Client: The target is Darcynin from Iningainema tapete.

Target sequence: MLSLAEFLSKIISPILKKHPSVQMRFFDSEAFSGRFTDVLMWETAEVQEYQFLVERLRETLFWGTYFEIVEIIPAIENAYANYYGVAPISG

Starting minibinder: SLFEQLRREAEEIAGGDPELVRRLLRSLRMPQFVRTRFPEREREGGKSREEREREERAQARAFLQSRLR

Computed backbone of the complex, before any changes:
Amino acid sequence: MLSLAEFLSKIISPILKKHPSVQMRFFDSEAFSGRFTDVLMWETAEVQEYQFLVERLRETLFWGTYFEIVEIIPAIENAYANYYGVAPISG
Amino acid sequence: SLFEQLRREAEEIAGGDPELVRRLLRSLRMPQFVRTRFPEREREGGKSREEREREERAQARAFLQSRLR
């Protein structure tokens, strides 16, 4: 079985390169939570590319063996600030 | 799907303005909260096990973050 670093570099990196419009950010949360250790943040404007990427990752040991999903919470970053702008309406 | 639900929410917020819809959709985020595992390292004995796991996690973190840059 590959180490995590070998798995990411040998198996996952080539897959991610096929879908460059999908960005992933990785956050260490171990100090703040007992339920999970890290956050995998996926970002894309191209939903179909994300769906293709997910299918490719399912063919690997990515989920289950190396990353156990505890929770997924989709969101829109700064949705109301983007809608209303930076300053609130004075009233 | 979750992305379809988010698109509908963005369209409601935008009030039918397609430029605002596109801007909101570019702000979509899908955080997956996970437990990262080190199956083979958890079975090895030795005094460097915890330090090596810390180093491997840091390397994995750096590798994944550089992929996004």

Consultant: All structures and outcomes here are predictions, with no experimental support.

Client: What does S27N do to the binder?

Consultant: The calculation is essentially indifferent. Neither version settles into a reliable pose, so there are no contacts to compare. The starting design remains the reference, our best so far.

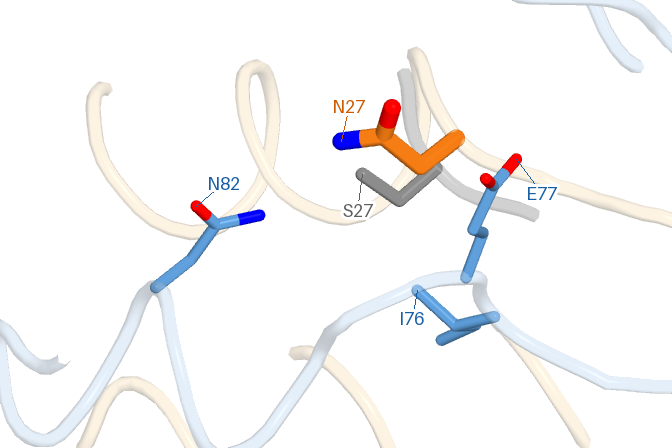
S27N is shown with the old side chain gray, the new one orange, and target Ile76, Glu77 and Asn82 blue. These views use one predicted model apiece and draw its polar contacts as dashes; the text goes by what most predictions agree on, which may be fewer bonds.

Client: And S27N with P31F, F33L and T36I?

Consultant: This design is favored by the calculation and becomes the reference. The binder's strand now forms backbone hydrogen bonds with target strands. Its Phe31 covers target Val39, Met41, Ile73 and Ala75, its Leu33 meets target Phe36 and Val39, and its Ile36 reaches target Asp38 and Phe67. Binder Asn27 pairs its backbone with target Glu77. Replacing proline, which cannot donate a backbone hydrogen bond, may permit strand pairing, but that substitution is not isolated.

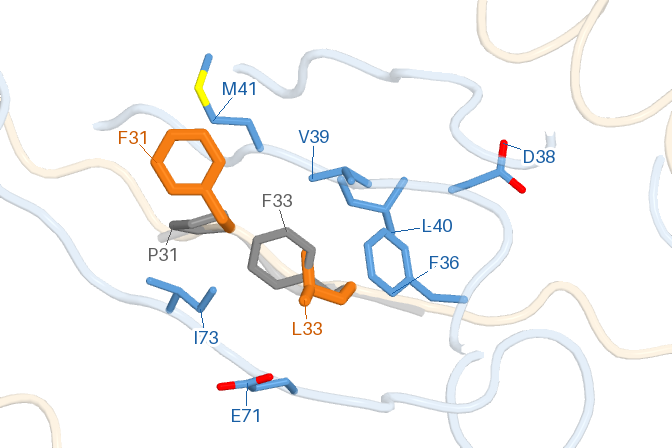
F33L and P31F appear with target Phe36, Val39, Met41 and Ile73.

Client: What about R26P, F31A and R67L?

Consultant: Predicted binding holds level, and the reference stays. Binder Ala31 loses most of the ring's packing but keeps the backbone bond to target Ile73, suggesting that pairing matters more than bulk here. Binder Pro26 and Leu67 only graze the target.

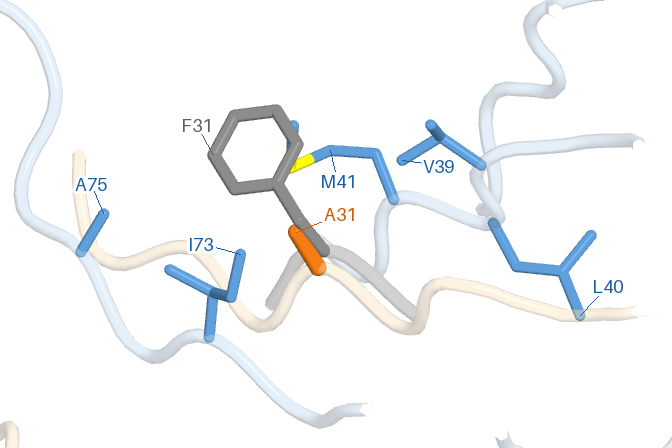
F31A appears with target Val39, Met41, Ile73 and Ala75.

Client: How do L24R, L25A, F63H and L68Q fare?

Consultant: They are disfavored and dropped, with no reliable pose remaining. In the reference, binder Leu24 rests on target Ile76, binder Phe63 on target Leu8 and Ser9, and binder Leu68 on target Met24. Stripping hydrophobic surface from both helices may be responsible.

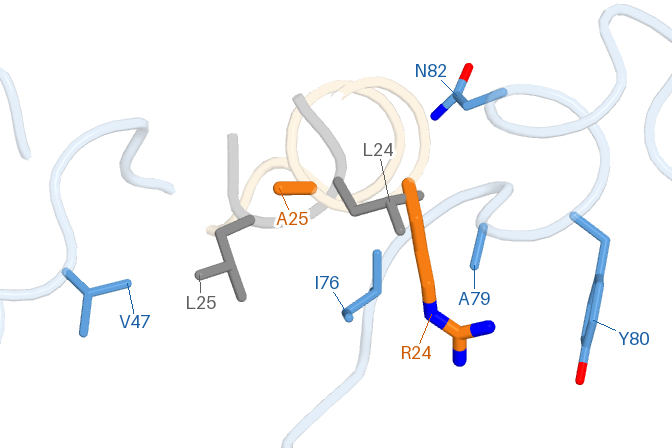
L24R and L25A are laid onto the earlier design's pose, near target Val47, Ile76 and Ala79.

Client: What comes of L20M and F63V?

Consultant: Little changes in the prediction, so neither is kept. Binder Met20 retains leucine's contact with target Tyr83, while binder Val63 touches target Ala5 and Ser9 instead of Leu8 and Ser9.

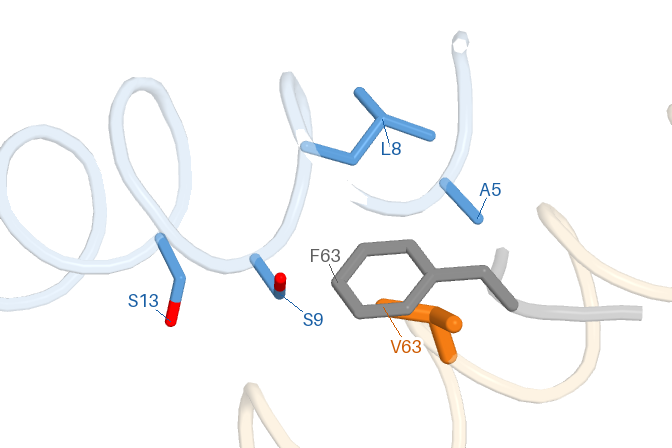
F63V appears with target Ala5, Leu8 and Ser9.

Client: And L25V, R26L, R41K and F63Y?

Consultant: The calculation rates this alongside the reference, which stands. Binder Tyr63 lies against target Leu8 and Ser9 as phenylalanine did. Packing against target Ala45 shifts from binder position 26 to 25.

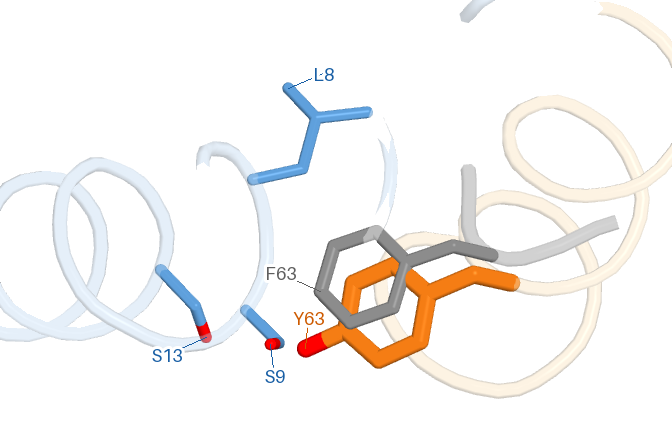
F63Y appears with target Leu8, Ser9 and Ser13.

Client: What about F3L, A10Y and R57K?

Consultant: Expected binding is about the same, and none carries forward. Binder Leu3 loses target Tyr50 and Gln51, while binder Tyr10 gains packing on target Ile76, perhaps compensating. Binder Lys57, still positive, preserves the salt bridge to target Glu30.

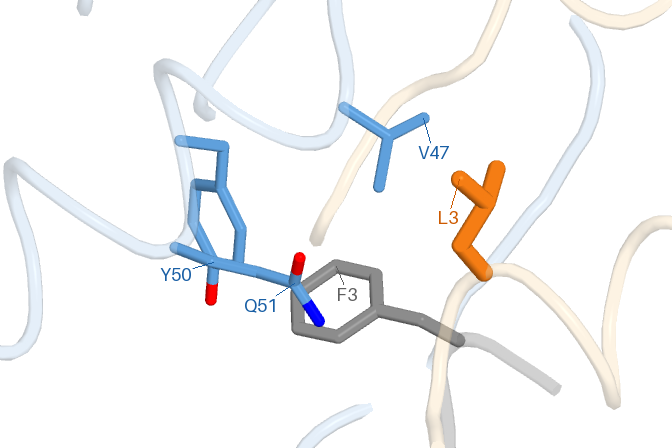
F3L appears with target Val47, Tyr50 and Gln51.

Client: How about A14V, L33H and F63V?

Consultant: The modelled interface is comparable, leaving the reference in place. Binder His33 keeps the backbone bonds to target Val70 and Glu71, trading contact with target Ile73 for another hydrogen bond to that glutamate. Binder Val14 reaches target Tyr83, and binder Val63 loses target Leu8.

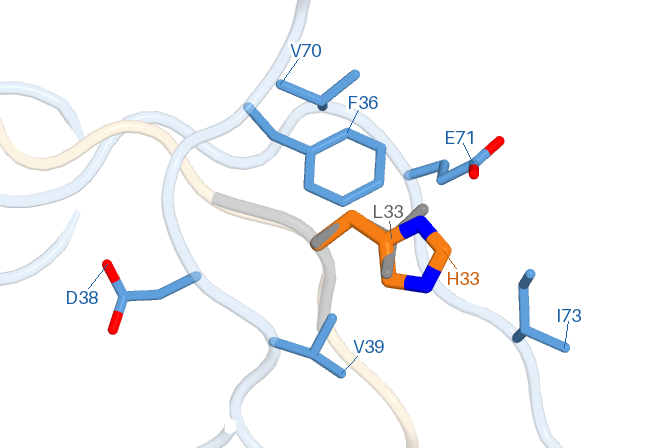
L33H appears with target Phe36, Val39, Glu71 and Ile73.

Client: What does F38P do alone?

Consultant: It is predicted to boost binding and joins the reference. Either side chain only brushes target Leu4, so direct contact does not explain the gain. Proline may stiffen the loop after the binder's strand. Binder Ile36 now meets target Leu4, although some neighboring contacts disappear.

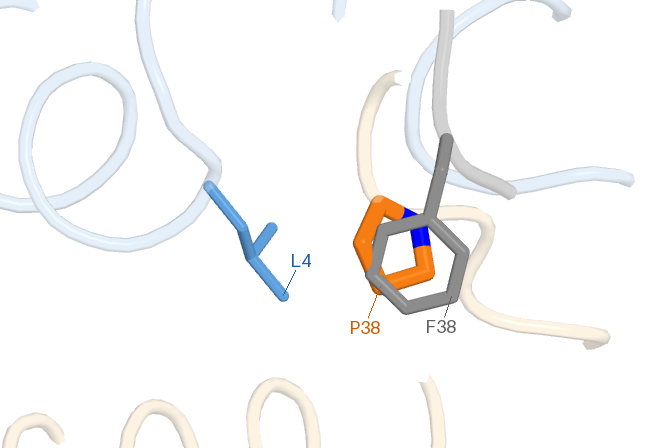
F38P appears with target Leu4.

Client: And R57L with R67H?

Consultant: The modelled interface deteriorates, so both are dropped. Binder Leu57 cannot keep arginine's salt bridge to target Glu30 and also loses target Thr37. That seems the likelier cause, since binder Arg67 only skims target Lys17.

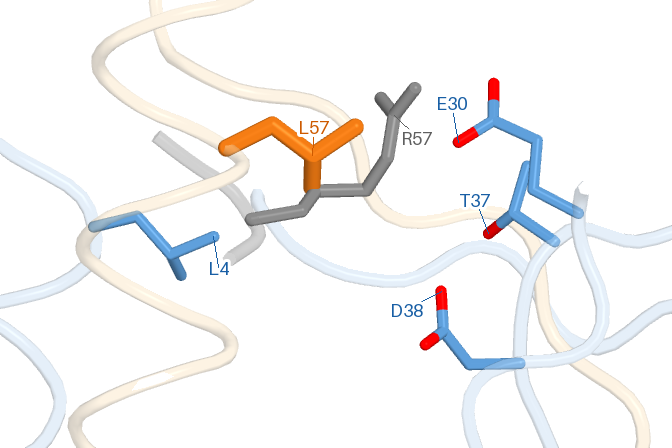
R57L appears with target Glu30, Thr37 and Asp38.

Client: What follows from R29T and V34L?

Consultant: The pair is strongly disfavored and discarded, leaving no dependable pose. In the reference, binder Arg29 forms salt bridges with target Glu43 and Glu77, and binder Val34 fits against target Asp38, Leu40 and Ile69. Threonine removes the charge, while leucine is larger and less suited to strands than valine. Either could matter.

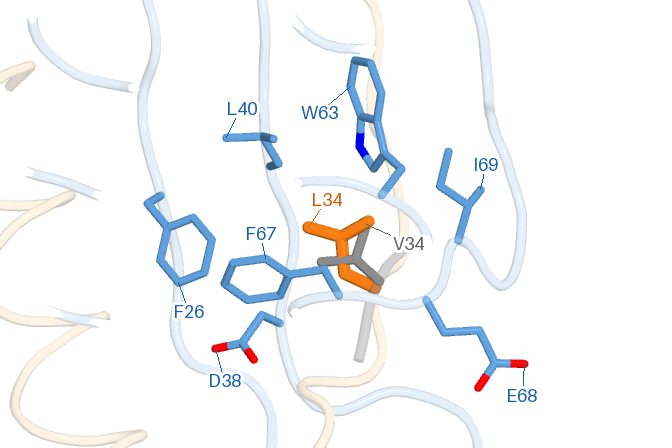
V34L appears with target Asp38, Leu40, Phe67 and Ile69.

Client: What about L33I and R35E?

Consultant: Computed binding barely moves, so the reference stays. Binder Ile33 keeps its backbone bonds. Binder Glu35 loses contact with target Gly34 and Thr37 but still pairs with the backbone of target Glu68, which may explain why charge reversal is tolerated.

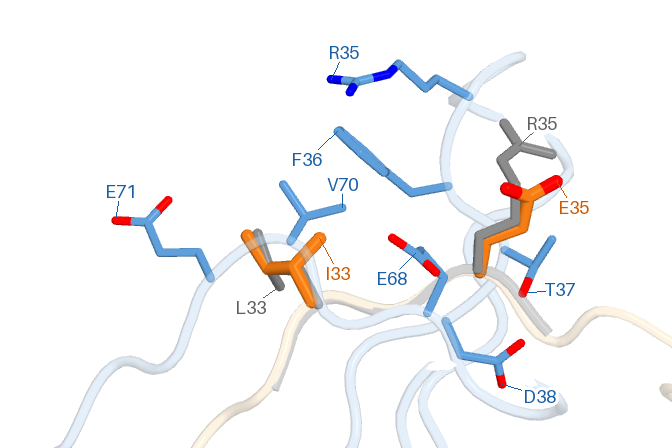
L33I and R35E appear with target Phe36, Thr37, Glu68 and Glu71.

Client: How do L6I and Q32D fare?

Consultant: The modelled interface improves, and both enter the reference. Binder Ile6 touches target Pro74 as leucine did. Binder Asp32 keeps hydrogen bonds to target Leu40 and Trp42, but loses the one to target Tyr50 along with glutamine's packing. These contacts do not explain the improvement.

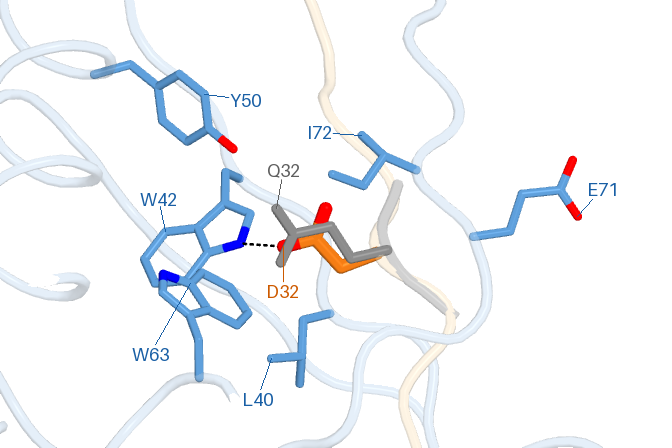
Q32D appears with target Leu40, Trp42 and Tyr50.

Client: And R29Y, F31I, L33A and R41Y?

Consultant: They are predicted to diminish binding greatly, and none is kept. Binder Tyr29 replaces the salt bridge to target Glu77 with a hydrogen bond. Binder Ile31 and Ala33 give up much of the hydrophobic packing, including on target Val39. Together these losses may outweigh binder Tyr41's new hydrogen bond to target Ser3, even with backbone pairing intact.

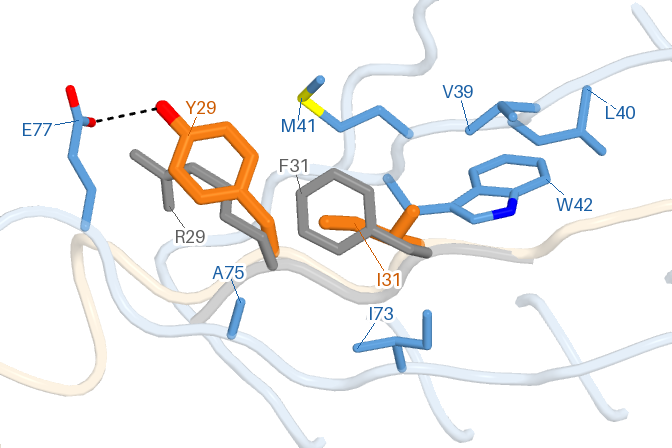
R29Y and F31I appear with target Val39, Met41, Ile73 and Glu77.

Client: What does E9Q do?

Consultant: The calculation disfavors it, so binder Glu9 stays. Neither side chain touches the target steadily, so contacts offer no explanation. The charge might help the binder's own fold.

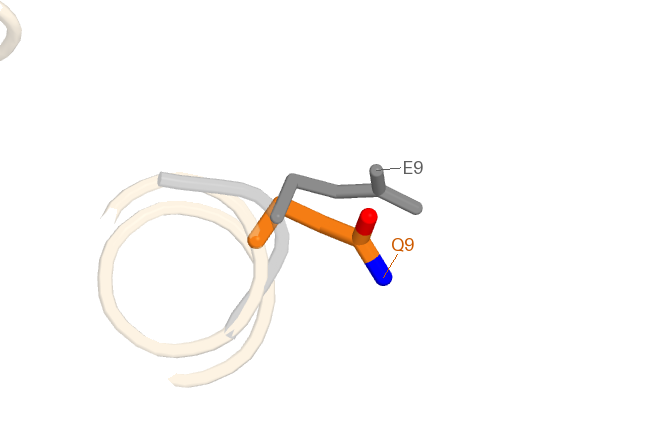
E9Q is shown with no target residue close enough to draw.

Client: What about L24K, V34F, R35Y and R57D?

Consultant: The modelled interface deteriorates sharply, and the reference stands. Binder Lys24 and Tyr35 form new hydrogen bonds, and binder Phe34 reaches further, to target Phe26 and Trp63. Yet binder Phe31 and Ile36 lose contacts, suggesting that the bulk disturbs the strand. Binder Asp57 also loses the salt bridge to target Glu30, whose charge it now shares.

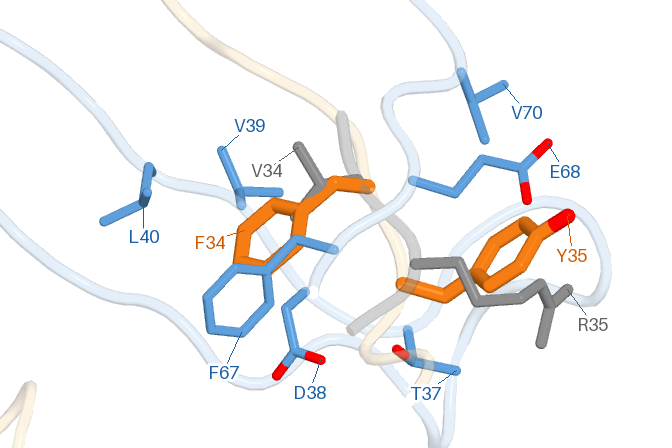
V34F and R35Y appear with target Asp38, Leu40, Phe67 and Glu68.

Client: And V34L, P39Q and L64V?

Consultant: This design is predicted to diminish binding markedly and is set aside. Binder Leu34 touches more of the target, including Phe62 and Trp63, but more contact need not mean better fit. Binder Gln39 loses target Met1 and Ser3, and binder Val64 loses target Met24 and Phe26, so the cause may be shared.

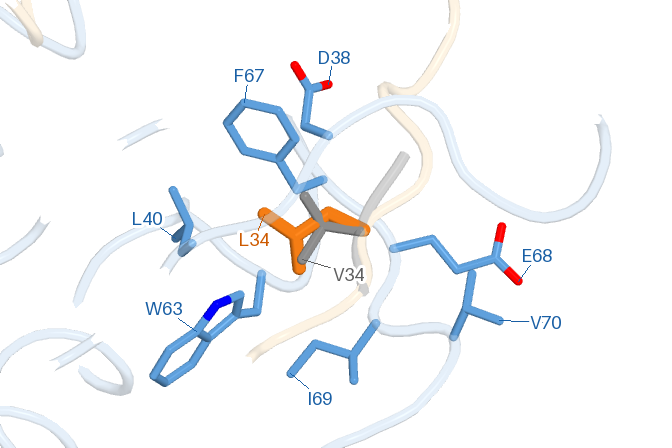
V34L appears with target Leu40, Trp63, Phe67 and Ile69.

Client: What comes of D32Q, R37N and F63G?

Consultant: The calculation favors them, making this the reference. Restored binder Gln32 regains its hydrogen bond to target Tyr50 and its packing against target Trp42, Trp63 and Ile72. Binder Asn37 keeps the backbone bond to target Tyr66 but loses the salt bridge to target Glu68. Binder Gly63 makes no steady contact, while binder Ala60 now meets target Ala5, perhaps because the helix settles differently. No single substitution can take the credit.

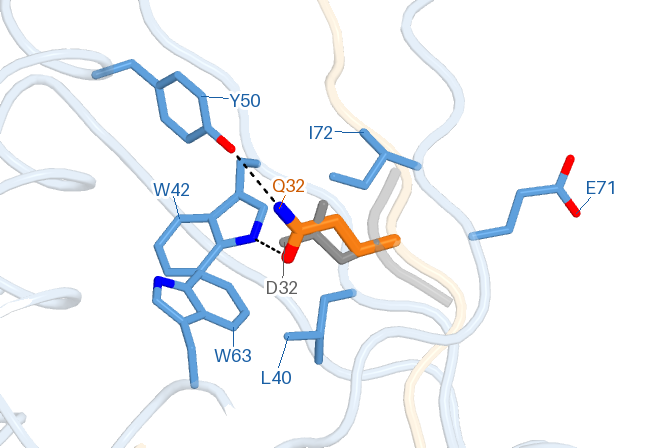
D32Q appears with target Trp42, Tyr50, Trp63 and Ile72.

Client: Which design is best overall?

Consultant: That last one, which is strongly favored over the start and has a confidently predicted interface. It carries L6I, S27N, P31F, F33L, T36I, R37N, F38P and F63G.

Final sequence: SLFEQIRREAEEIAGGDPELVRRLLRNLRMFQLVRINPPEREREGGKSREEREREERAQARAGLQSRLR

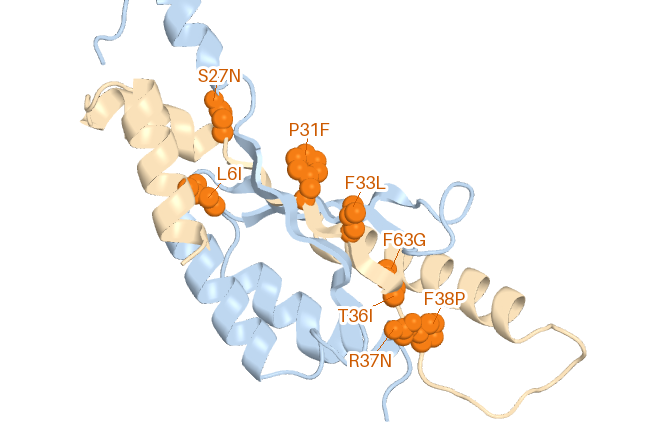
The final complex shows the target pale blue, the binder pale orange, and side chains that differ from the start as orange spheres.

Client: What does this target want from a binder?

Consultant: The predictions favor a binder strand, positions 29 to 36, whose backbone pairs with target strands on both sides. Along it, they favor a positive Arg29 facing target Glu43 and Glu77, hydrophobic side chains at binder positions 31, 33 and 36, and a compact Val34. Both glutamine and aspartate appear in favored designs at binder position 32, and proline suits position 38.

On the binder's helices, they favor a positive charge at 57 near target Glu30. The final model also places binder Arg54 and Arg61 against that acidic patch, and binder Leu24 and Leu64 against hydrophobic surfaces. Binder position 63 needs no ring.

The predictions argue against enlarging binder Val34, removing the charge at 9, 29 or 57, or stripping several hydrophobic contacts at once. Of those warnings, only the one for Glu9 rests on an isolated substitution.